What stands out on this target is a strand tryptophan with two arginines and an aspartate close by, so one small patch offers a broad aromatic surface and charges of both signs. The target is a DUF1801 domain-containing protein from Alphaproteobacteria, and the sequence used may be just one domain of it. The binder is a 76-residue helical minibinder.

Target sequence: MDSDGRQTWARLLTRFAAEETDVAAGCMMSAEALTFASKVFAFYSTKGGRIGLGCRLGRDYPIASLGLGDWQYLAPFKTKPPMRDWIVAGVGDLEKWPELCALALDLARNGKRPQP

Starting binder sequence: QSKYDRRDDLFDAVMNIAAKYPGSGRIGELFFLNDSEKELIAAMREFAKRLSGEDRERLERLADEFAEIYREIEAQ

Computed backbone of the complex, before any changes:
């Protein structure tokens, strides 16, 4: 389970950093991350033993349209509202991680937040 | 909700500074494993001591702004 998420993330990290203009491997604090023009758009989460792909989609993105079954907003403070600019997609949606990573990159390149 | 919109903007700013520095891992561990804003703010301040120039000054200001926002949130 951890191995599948790690392997998928490693493939995405290598692919996007090698193939996409202005994309680089970086860090989001303790997490491995992808940056576009030095701004994080995706990261590999191991928080609380839950493996996930963190993606910045913006606070107005219509998440329901993505058909995800294993996701949550990024909620680093359990007693406070989540950070709705970010989702974490768990391994239940592992097959969708490449598409999510590409979507987050597309949104970062365009400098736009999603339309309502 | 505007207080949490500002929190989220400050989080982005912190993350984009931290992304420049591989040694920022301790902030991330506290951020993702801890339910205490006080510990996160303290970690930001400690990490800022290892930086210099504009990034140090920005991270110190961001920690102060986080502290202010969380005081306002807890006063509700």
């Amino acid at each position: 389970m951890d191995s599948d998420g790690r392997q998928t993330w490693a493939r995405l990290l290598t692919r996007f950093a090698a193939e996409e203009t202005d994309v680089a491997a970086g860090c989001m604090m303790s997490a491995e991350a992808l940056t576009f023009a030095s701004k994080v758009f995706a990261f590999y989460s191991t928080k609380g033993g839950r493996i996930g792909l963190g993606c910045r989609l913006g606070r107005d993105y219509p998440i329901a349209s993505l058909g995800l079954g294993d996701w949550q907003y990024l909620a680093p403070f359990k007693t406070k509202p989540p950070m709705r600019d970010w989702i974490v997609a768990g391994v239940g949606d592992l097959e969708k991680w490449p598409e999510l990573c590409a979507l987050a990159l597309d949104l970062a390149r365009n400098g736009k937040r999603p339309q309502p | 909700q505007s207080k949490y919109d500002r929190r989220d903007d400050l989080f982005d700013a912190v993350m984009n500074i931290a992304a420049k520095y591989p040694g920022s891992g301790r902030i991330g561990e506290l951020f993702f494993l801890n339910d205490s804003e006080k510990e996160l703010i303290a970690a930001m301040r400690e990490f800022a001591k290892r930086l210099s120039g504009e990034d140090r000054e920005r991270l110190e200001r961001l920690a102060d702004e986080f502290a202010e926002i969380y005081r306002e949130i807890e006063a509700q």

The tryptophan is the target's W86, and its charged neighbors are R56, R59 and D85. Next to it runs a loop, F77 to D85, rich in lysine and proline. A greasy patch around M28, M29, V40 and F43 completes the site. The binder's helix 1 covers most of this, with loops and the other helices reaching the edges. All the structures here, and all the shifts in binding, are a predictive model's output; nothing was measured in a lab.

## D12E

The first candidate carried one edit in the middle of helix 1, D12E, and it was predicted to be beneficial. In the starting design, D12 formed a salt bridge with the target's R56 and a hydrogen bond with W86, despite sitting near the like-charged D85. E12 kept all of that and also lay against R56. The likely reason is length: glutamate has the same charge as aspartate but one more carbon, which gives it more surface to rest on the arginine. E12 became part of the working design.

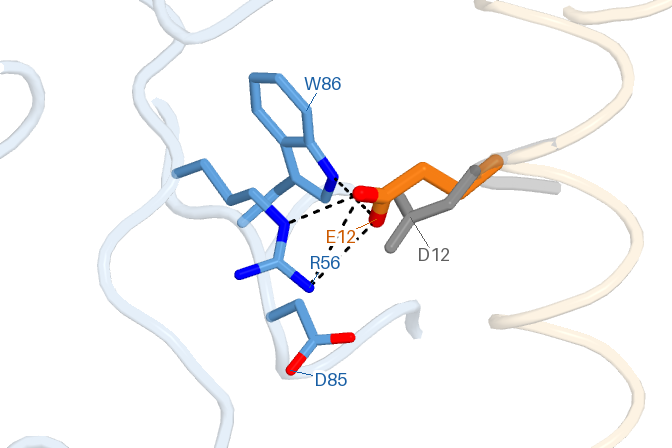
Close-up of D12E, with the old side chain in gray, the new one in orange and the target's R56, D85 and W86 in blue. The close-ups each come from a single predicted structure, whose polar contacts are dashed; the text follows the consensus of the predictions, so the two can differ.

## Y4E with D5E

This candidate changed two neighbors near the start of helix 1, Y4E and D5E. The pair was predicted to be deleterious, so the working design stayed as it was. Y4 had rested on the target's K80 and P81, while E4 kept only P81. At position 5, the contacts looked the same before and after: packing and a salt bridge with R59. R7 also lost its contact with F77. The smaller footprint at position 4 may be the cause, but this candidate alone can't separate the two edits.

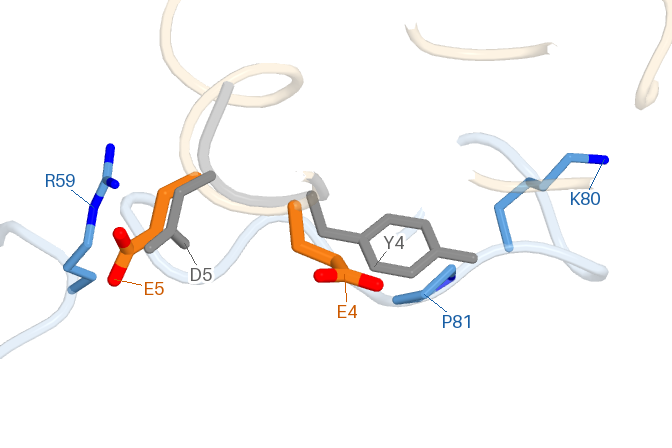
Close-up of Y4E and D5E, with the target's R59, K80 and P81.

## D5E

Here D5E was tried without its neighbor, and it was predicted to be advantageous. The residue faces the target's R59, and both the aspartate and the glutamate packed on that arginine and formed a salt bridge with it. The listed contacts therefore don't explain the gain, though a longer acid may simply suit this arginine better. The result also points to Y4E as the harmful half of the previous pair. E5 was carried forward.

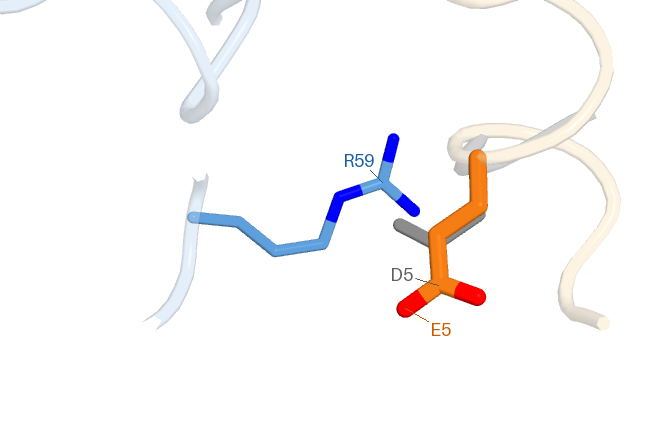
Close-up of D5E, with the target's R59.

## E12K

This edit returned to position 12 and reversed its charge. E12K was predicted to be severely damaging, and the working design kept E12. The glutamate had been bridging R56 and hydrogen bonding to W86. The lysine could not be placed with any certainty, so none of those contacts can be counted on. A positive side chain next to the target's R56 would be expected to repel it, which probably outweighs any attraction to D85.

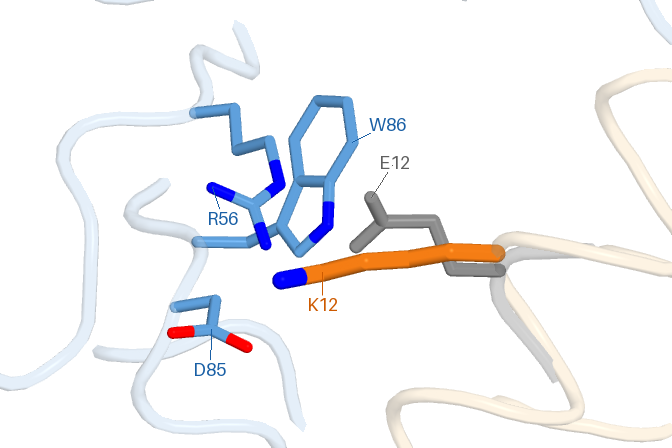
Close-up of E12K laid onto the earlier design's pose, with the target's R56, D85 and W86.

## E29K

E29K, on helix 2, was another full charge reversal, and it was predicted to be neutral. The working design did not change. Neither the glutamate nor the lysine had a lasting contact with the target, which fits the flat result: with nothing nearby to attract or repel, the sign of the charge seems to matter little here.

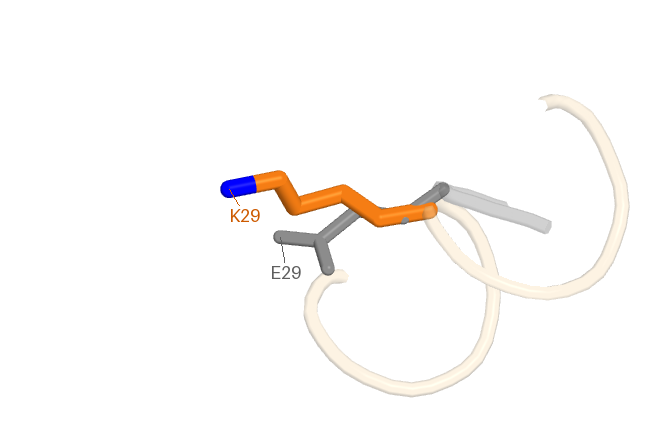
Close-up of E29K, where no target residue is close enough to be drawn.

## E12S

E12S replaced the acid on helix 1 with a small, neutral, polar residue. It was predicted to be strongly deleterious, and E12 stayed. Serine kept a hydrogen bond to the target's W86 but lost both the salt bridge and the packing on R56. Nearby, Y4 no longer touched K80, and R7 and F11 both came away from F77. The hydrogen bond to W86 was evidently not enough by itself, and the missing negative charge opposite R56 is the likeliest reason.

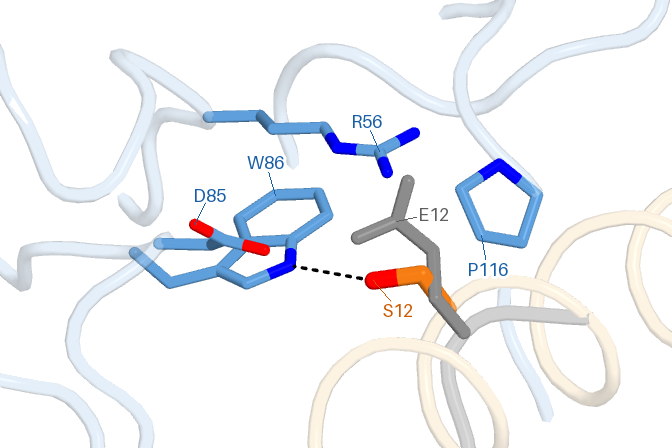
Close-up of E12S, with the target's R56, D85, W86 and P116.

## R7Y with G25V

This candidate paired R7Y on helix 1 with G25V at helix 2. Together they were predicted to be highly damaging, and neither was kept. R7 had been lying on the target's F77 while its side chain hydrogen bonded to the backbone of P81 and P82. G25 only grazed M29 and S30. Neither new side chain settled into a reliable position. Tyrosine has far less hydrogen-bonding capacity than arginine, which may account for much of the loss, but the edits were not tested apart.

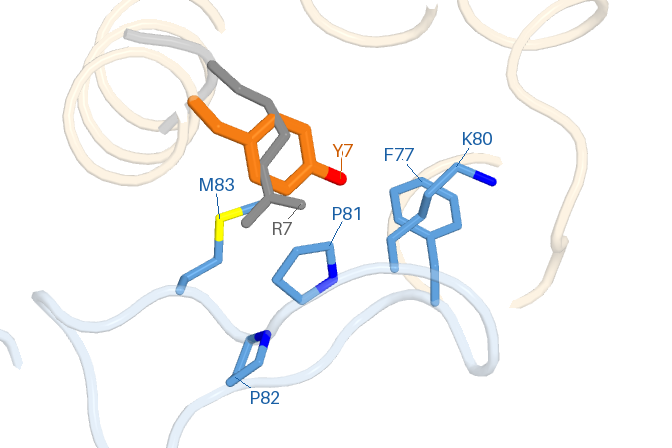
Close-up of R7Y, with the target's F77, K80, P81, P82 and M83.

## A13G with F31L

A13G, on helix 1, came together with F31L in a loop. The pair was predicted to be beneficial, and both edits entered the working design. A13 had no steady contact with the target, and neither did G13. F31 had packed on M29, L74 and P76, whereas L31 only brushed P76. Elsewhere, E12 now packed on W86 and M15 reached V40 and F43, while the D9 salt bridge with R59 disappeared. The local contacts shrank, so they don't explain the gain. The smaller side chains may have let helix 1 sit differently, but which edit helped is unknown.

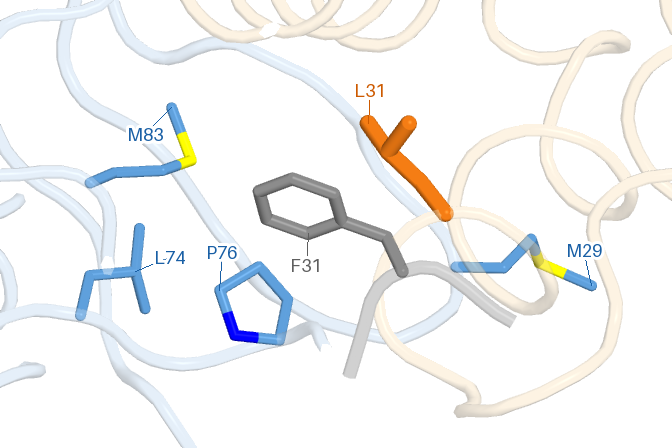
Close-up of F31L, with the target's M29, L74, P76 and M83.

## G25E with F32G

The next candidate combined G25E on helix 2 with F32G in the loop. It was predicted to be hugely advantageous, and both edits were carried forward. Position 25 stayed marginal, grazing the target's M29 before and S30 after. F32 had packed on F43, K47 and L74. G32 gave all that up, but its backbone hydrogen bonded with the backbone of P76. The D9 salt bridge with R59 returned, and F11 and V14 now packed on M29. Perhaps removing a bulky ring let the loop come closer, though the share owed to each edit can't be told.

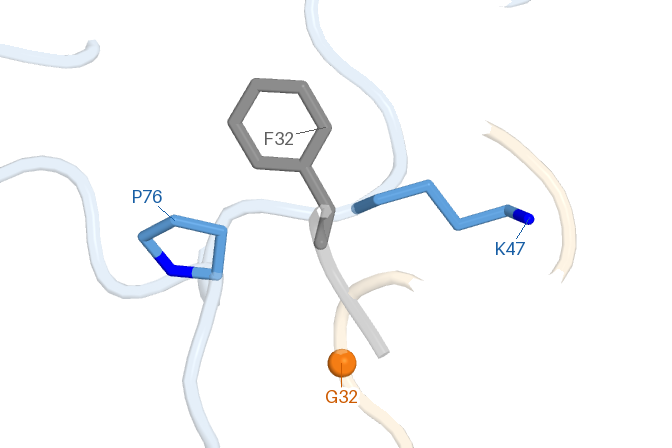
Close-up of F32G, with the old binder laid onto the new pose and the target's K47 and P76.

## E12D

E12D put the original aspartate back into the much-changed working design. It was predicted to be severely deleterious, so the glutamate remained. D12 still had its salt bridge with the target's R56 and its hydrogen bond to W86, but it no longer packed on R56. Farther away, R7 left F77, A18 left M28, and the hydrogen bond from G28's backbone to K47 was gone. As with the first edit, the shorter acid's poorer cover of the arginine is the probable reason.

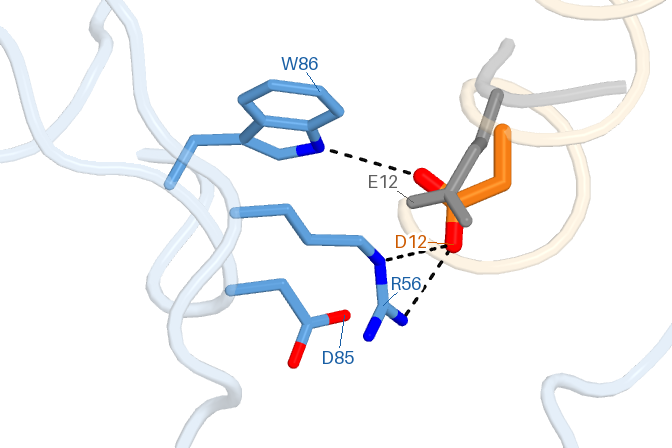
Close-up of E12D, with the target's R56, D85 and W86.

## D35N

D35N swapped a charged loop residue for its neutral look-alike. It was predicted to be strongly damaging, and D35 was retained. This one is a puzzle, because neither side chain had a steady contact with the target in these models. The visible changes were elsewhere: E12 lost its hydrogen bond to W86, and A19 gained a backbone-to-backbone one with C27. The contacts don't show how the edit would cause that, so the size of the drop is unexplained.

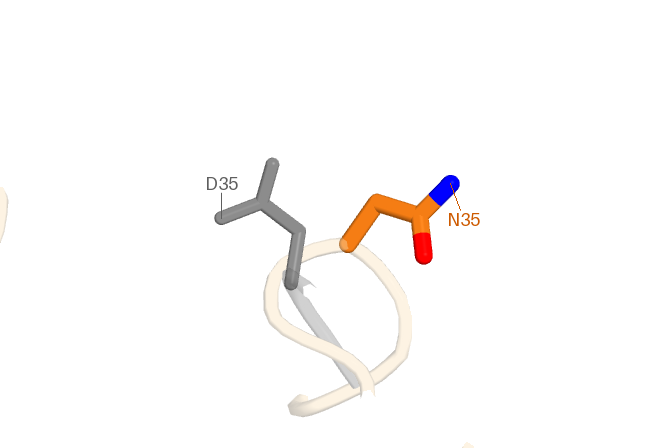
Close-up of D35N, where no target residue is close enough to be drawn.

## Y4E with L33I

Y4E came back here, this time beside L33I in a loop. The pair was predicted to be deleterious, and the working design was left alone. Both the tyrosine and the glutamate packed on the target's P81, and position 33 just grazed K78 either way. The contact lists are thus almost identical. A plausible reason is that a charged side chain makes a poorer partner for a proline than an aromatic ring does, but L33I's part is unknown.

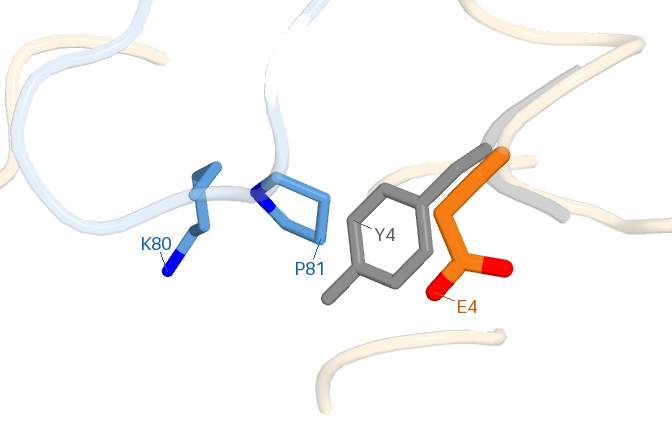
Close-up of Y4E, with the target's K80 and P81.

## Y4V with N16Y

This candidate changed both ends of the helix 1 contact surface, with Y4V and N16Y. It was predicted to be highly deleterious, and neither edit was adopted. Y4 had packed on the target's P81. N16 had rested on K39, with its side chain hydrogen bonded to the backbone of V40. Neither V4 nor Y16 took up a dependable position. Tyrosine is much bulkier than asparagine and may not fit where N16 did, but the pair leaves the blame undivided.

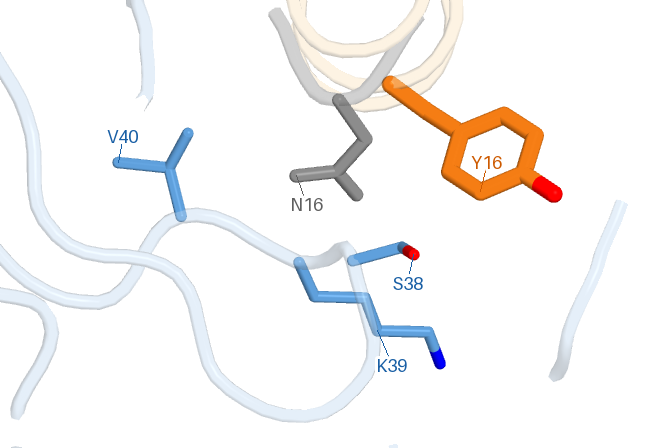
Close-up of N16Y, with the target's S38, K39 and V40.

## A18G with F66M

A18G on helix 1 was joined by F66M on helix 4. The two were predicted to be severely damaging together, and the working design kept A18 and F66. A18 had packed on the target's M28 and M29, while G18 only skimmed that area. F66 had packed on F77, and M66 had no steady contact at all. F11 also left F77, and E12 lost its hydrogen bond to W86. Both edits removed apolar contact, which is the simplest explanation, though not one that ranks them.

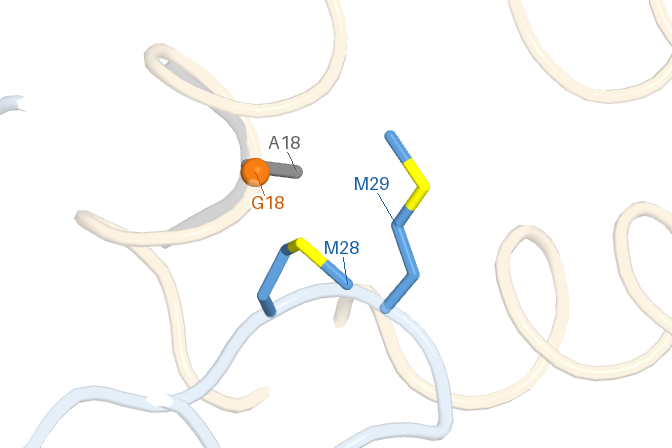
Close-up of A18G, with the target's M28 and M29.

## D8T with E74Q

D8T on helix 1 and E74Q on helix 4 each removed a negative charge. The pair was predicted to be strongly deleterious, and both acids stayed. D8 had packed on the target's M83, and T8 did so too while adding D85. E74 had a salt bridge with K80, which Q74 reduced to a glancing touch. R7 also lost its hydrogen bond to the backbone of P82. The broken salt bridge is the clearest local loss, but D8T may have contributed.

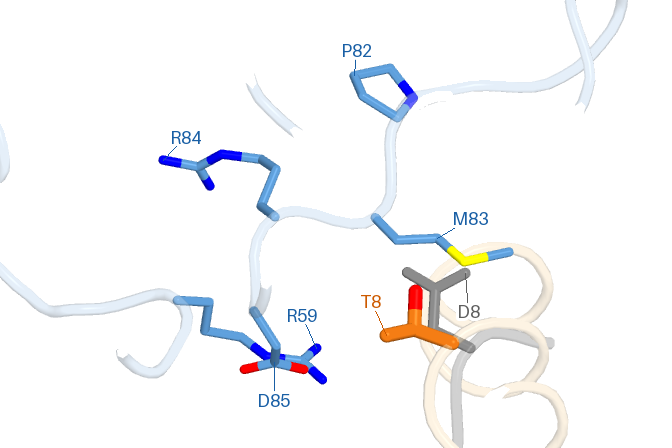
Close-up of D8T, with the target's R59, P82, M83, R84 and D85.

## A19E with L31F

A19E, on helix 1, was tried with L31F, which restored the loop's original phenylalanine. The result was predicted to be severely damaging, and neither edit was kept. A19 had lightly touched the target's G26, C27, M28, T35 and V40, and L31 had packed on P76. Neither replacement could be placed confidently. A large, charged glutamate probably fits badly where a small alanine lay among mostly apolar neighbors, but L31F could share the blame.

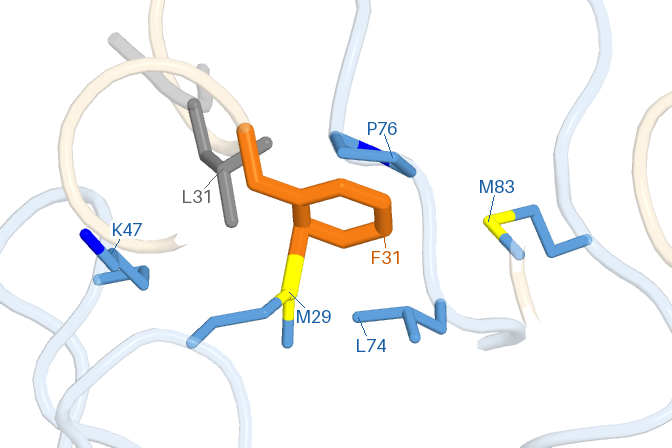
Close-up of L31F, with the target's M29, K47, L74, P76 and M83.

## Y4E on its own

Finally, Y4E was made without a companion. It was predicted to be strongly deleterious, so Y4 stayed. E4 still packed on the target's P81, but the rest of helix 1 shifted its contacts: R7 moved from F77 to M83, and F11 lost M29 and F77 while gaining P76. The loss can now be assigned to this edit, and exchanging an aromatic ring for a charge beside a proline is the likely reason.

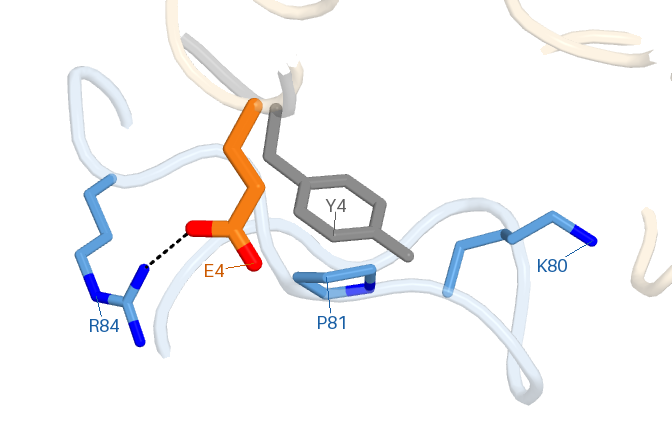
Close-up of Y4E, with the target's K80, P81 and R84.

## What this target wants from a binder

The best design overall was the one that emerged from the G25E and F32G candidate. It carries D5E, D12E, A13G, G25E, F31L and F32G, and is predicted to bind far better than the start.

Final binder sequence: QSKYERRDDLFEGVMNIAAKYPGSERIGELLGLNDSEKELIAAMREFAKRLSGEDRERLERLADEFAEIYREIEAQ

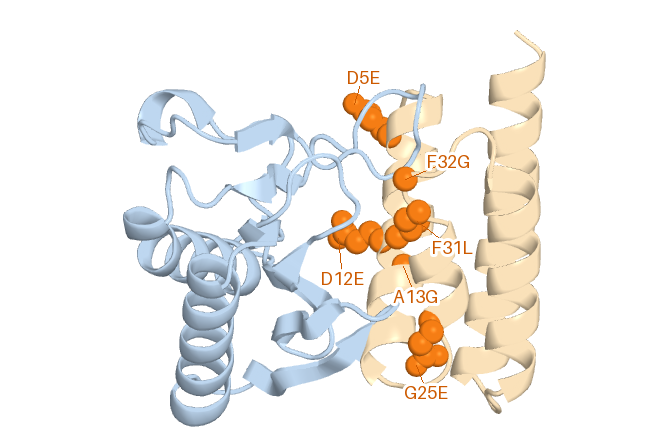
The whole final complex, with the target in pale blue, the binder in pale orange and the side chains that differ from the start as orange spheres.

The predictions favor a helix 1 that places acids against the target's arginines. Position 12 is the clearest case: glutamate, facing R56 and W86, beat aspartate, serine and lysine. Position 5 also favored glutamate over aspartate, opposite R59. Position 4 wants an aromatic residue against P81; glutamate lost there every time, and valine fell in a pair.

Other positions are best kept, with more doubt because their edits came in pairs. These are R7 for the proline backbone, N16 for the backbone of V40, small alanines at 18 and 19 near the methionine patch, F66 on F77, and E74 for K80. D35 should stay too, although the contacts don't say why. In the loop, L31 and G32 came in with gains, so large aromatics there look unnecessary, but neither was tested alone.

What to avoid is a positive or shortened side chain facing R56, a charge in place of the tyrosine at P81, and bulk where helix 1 lies close to the target.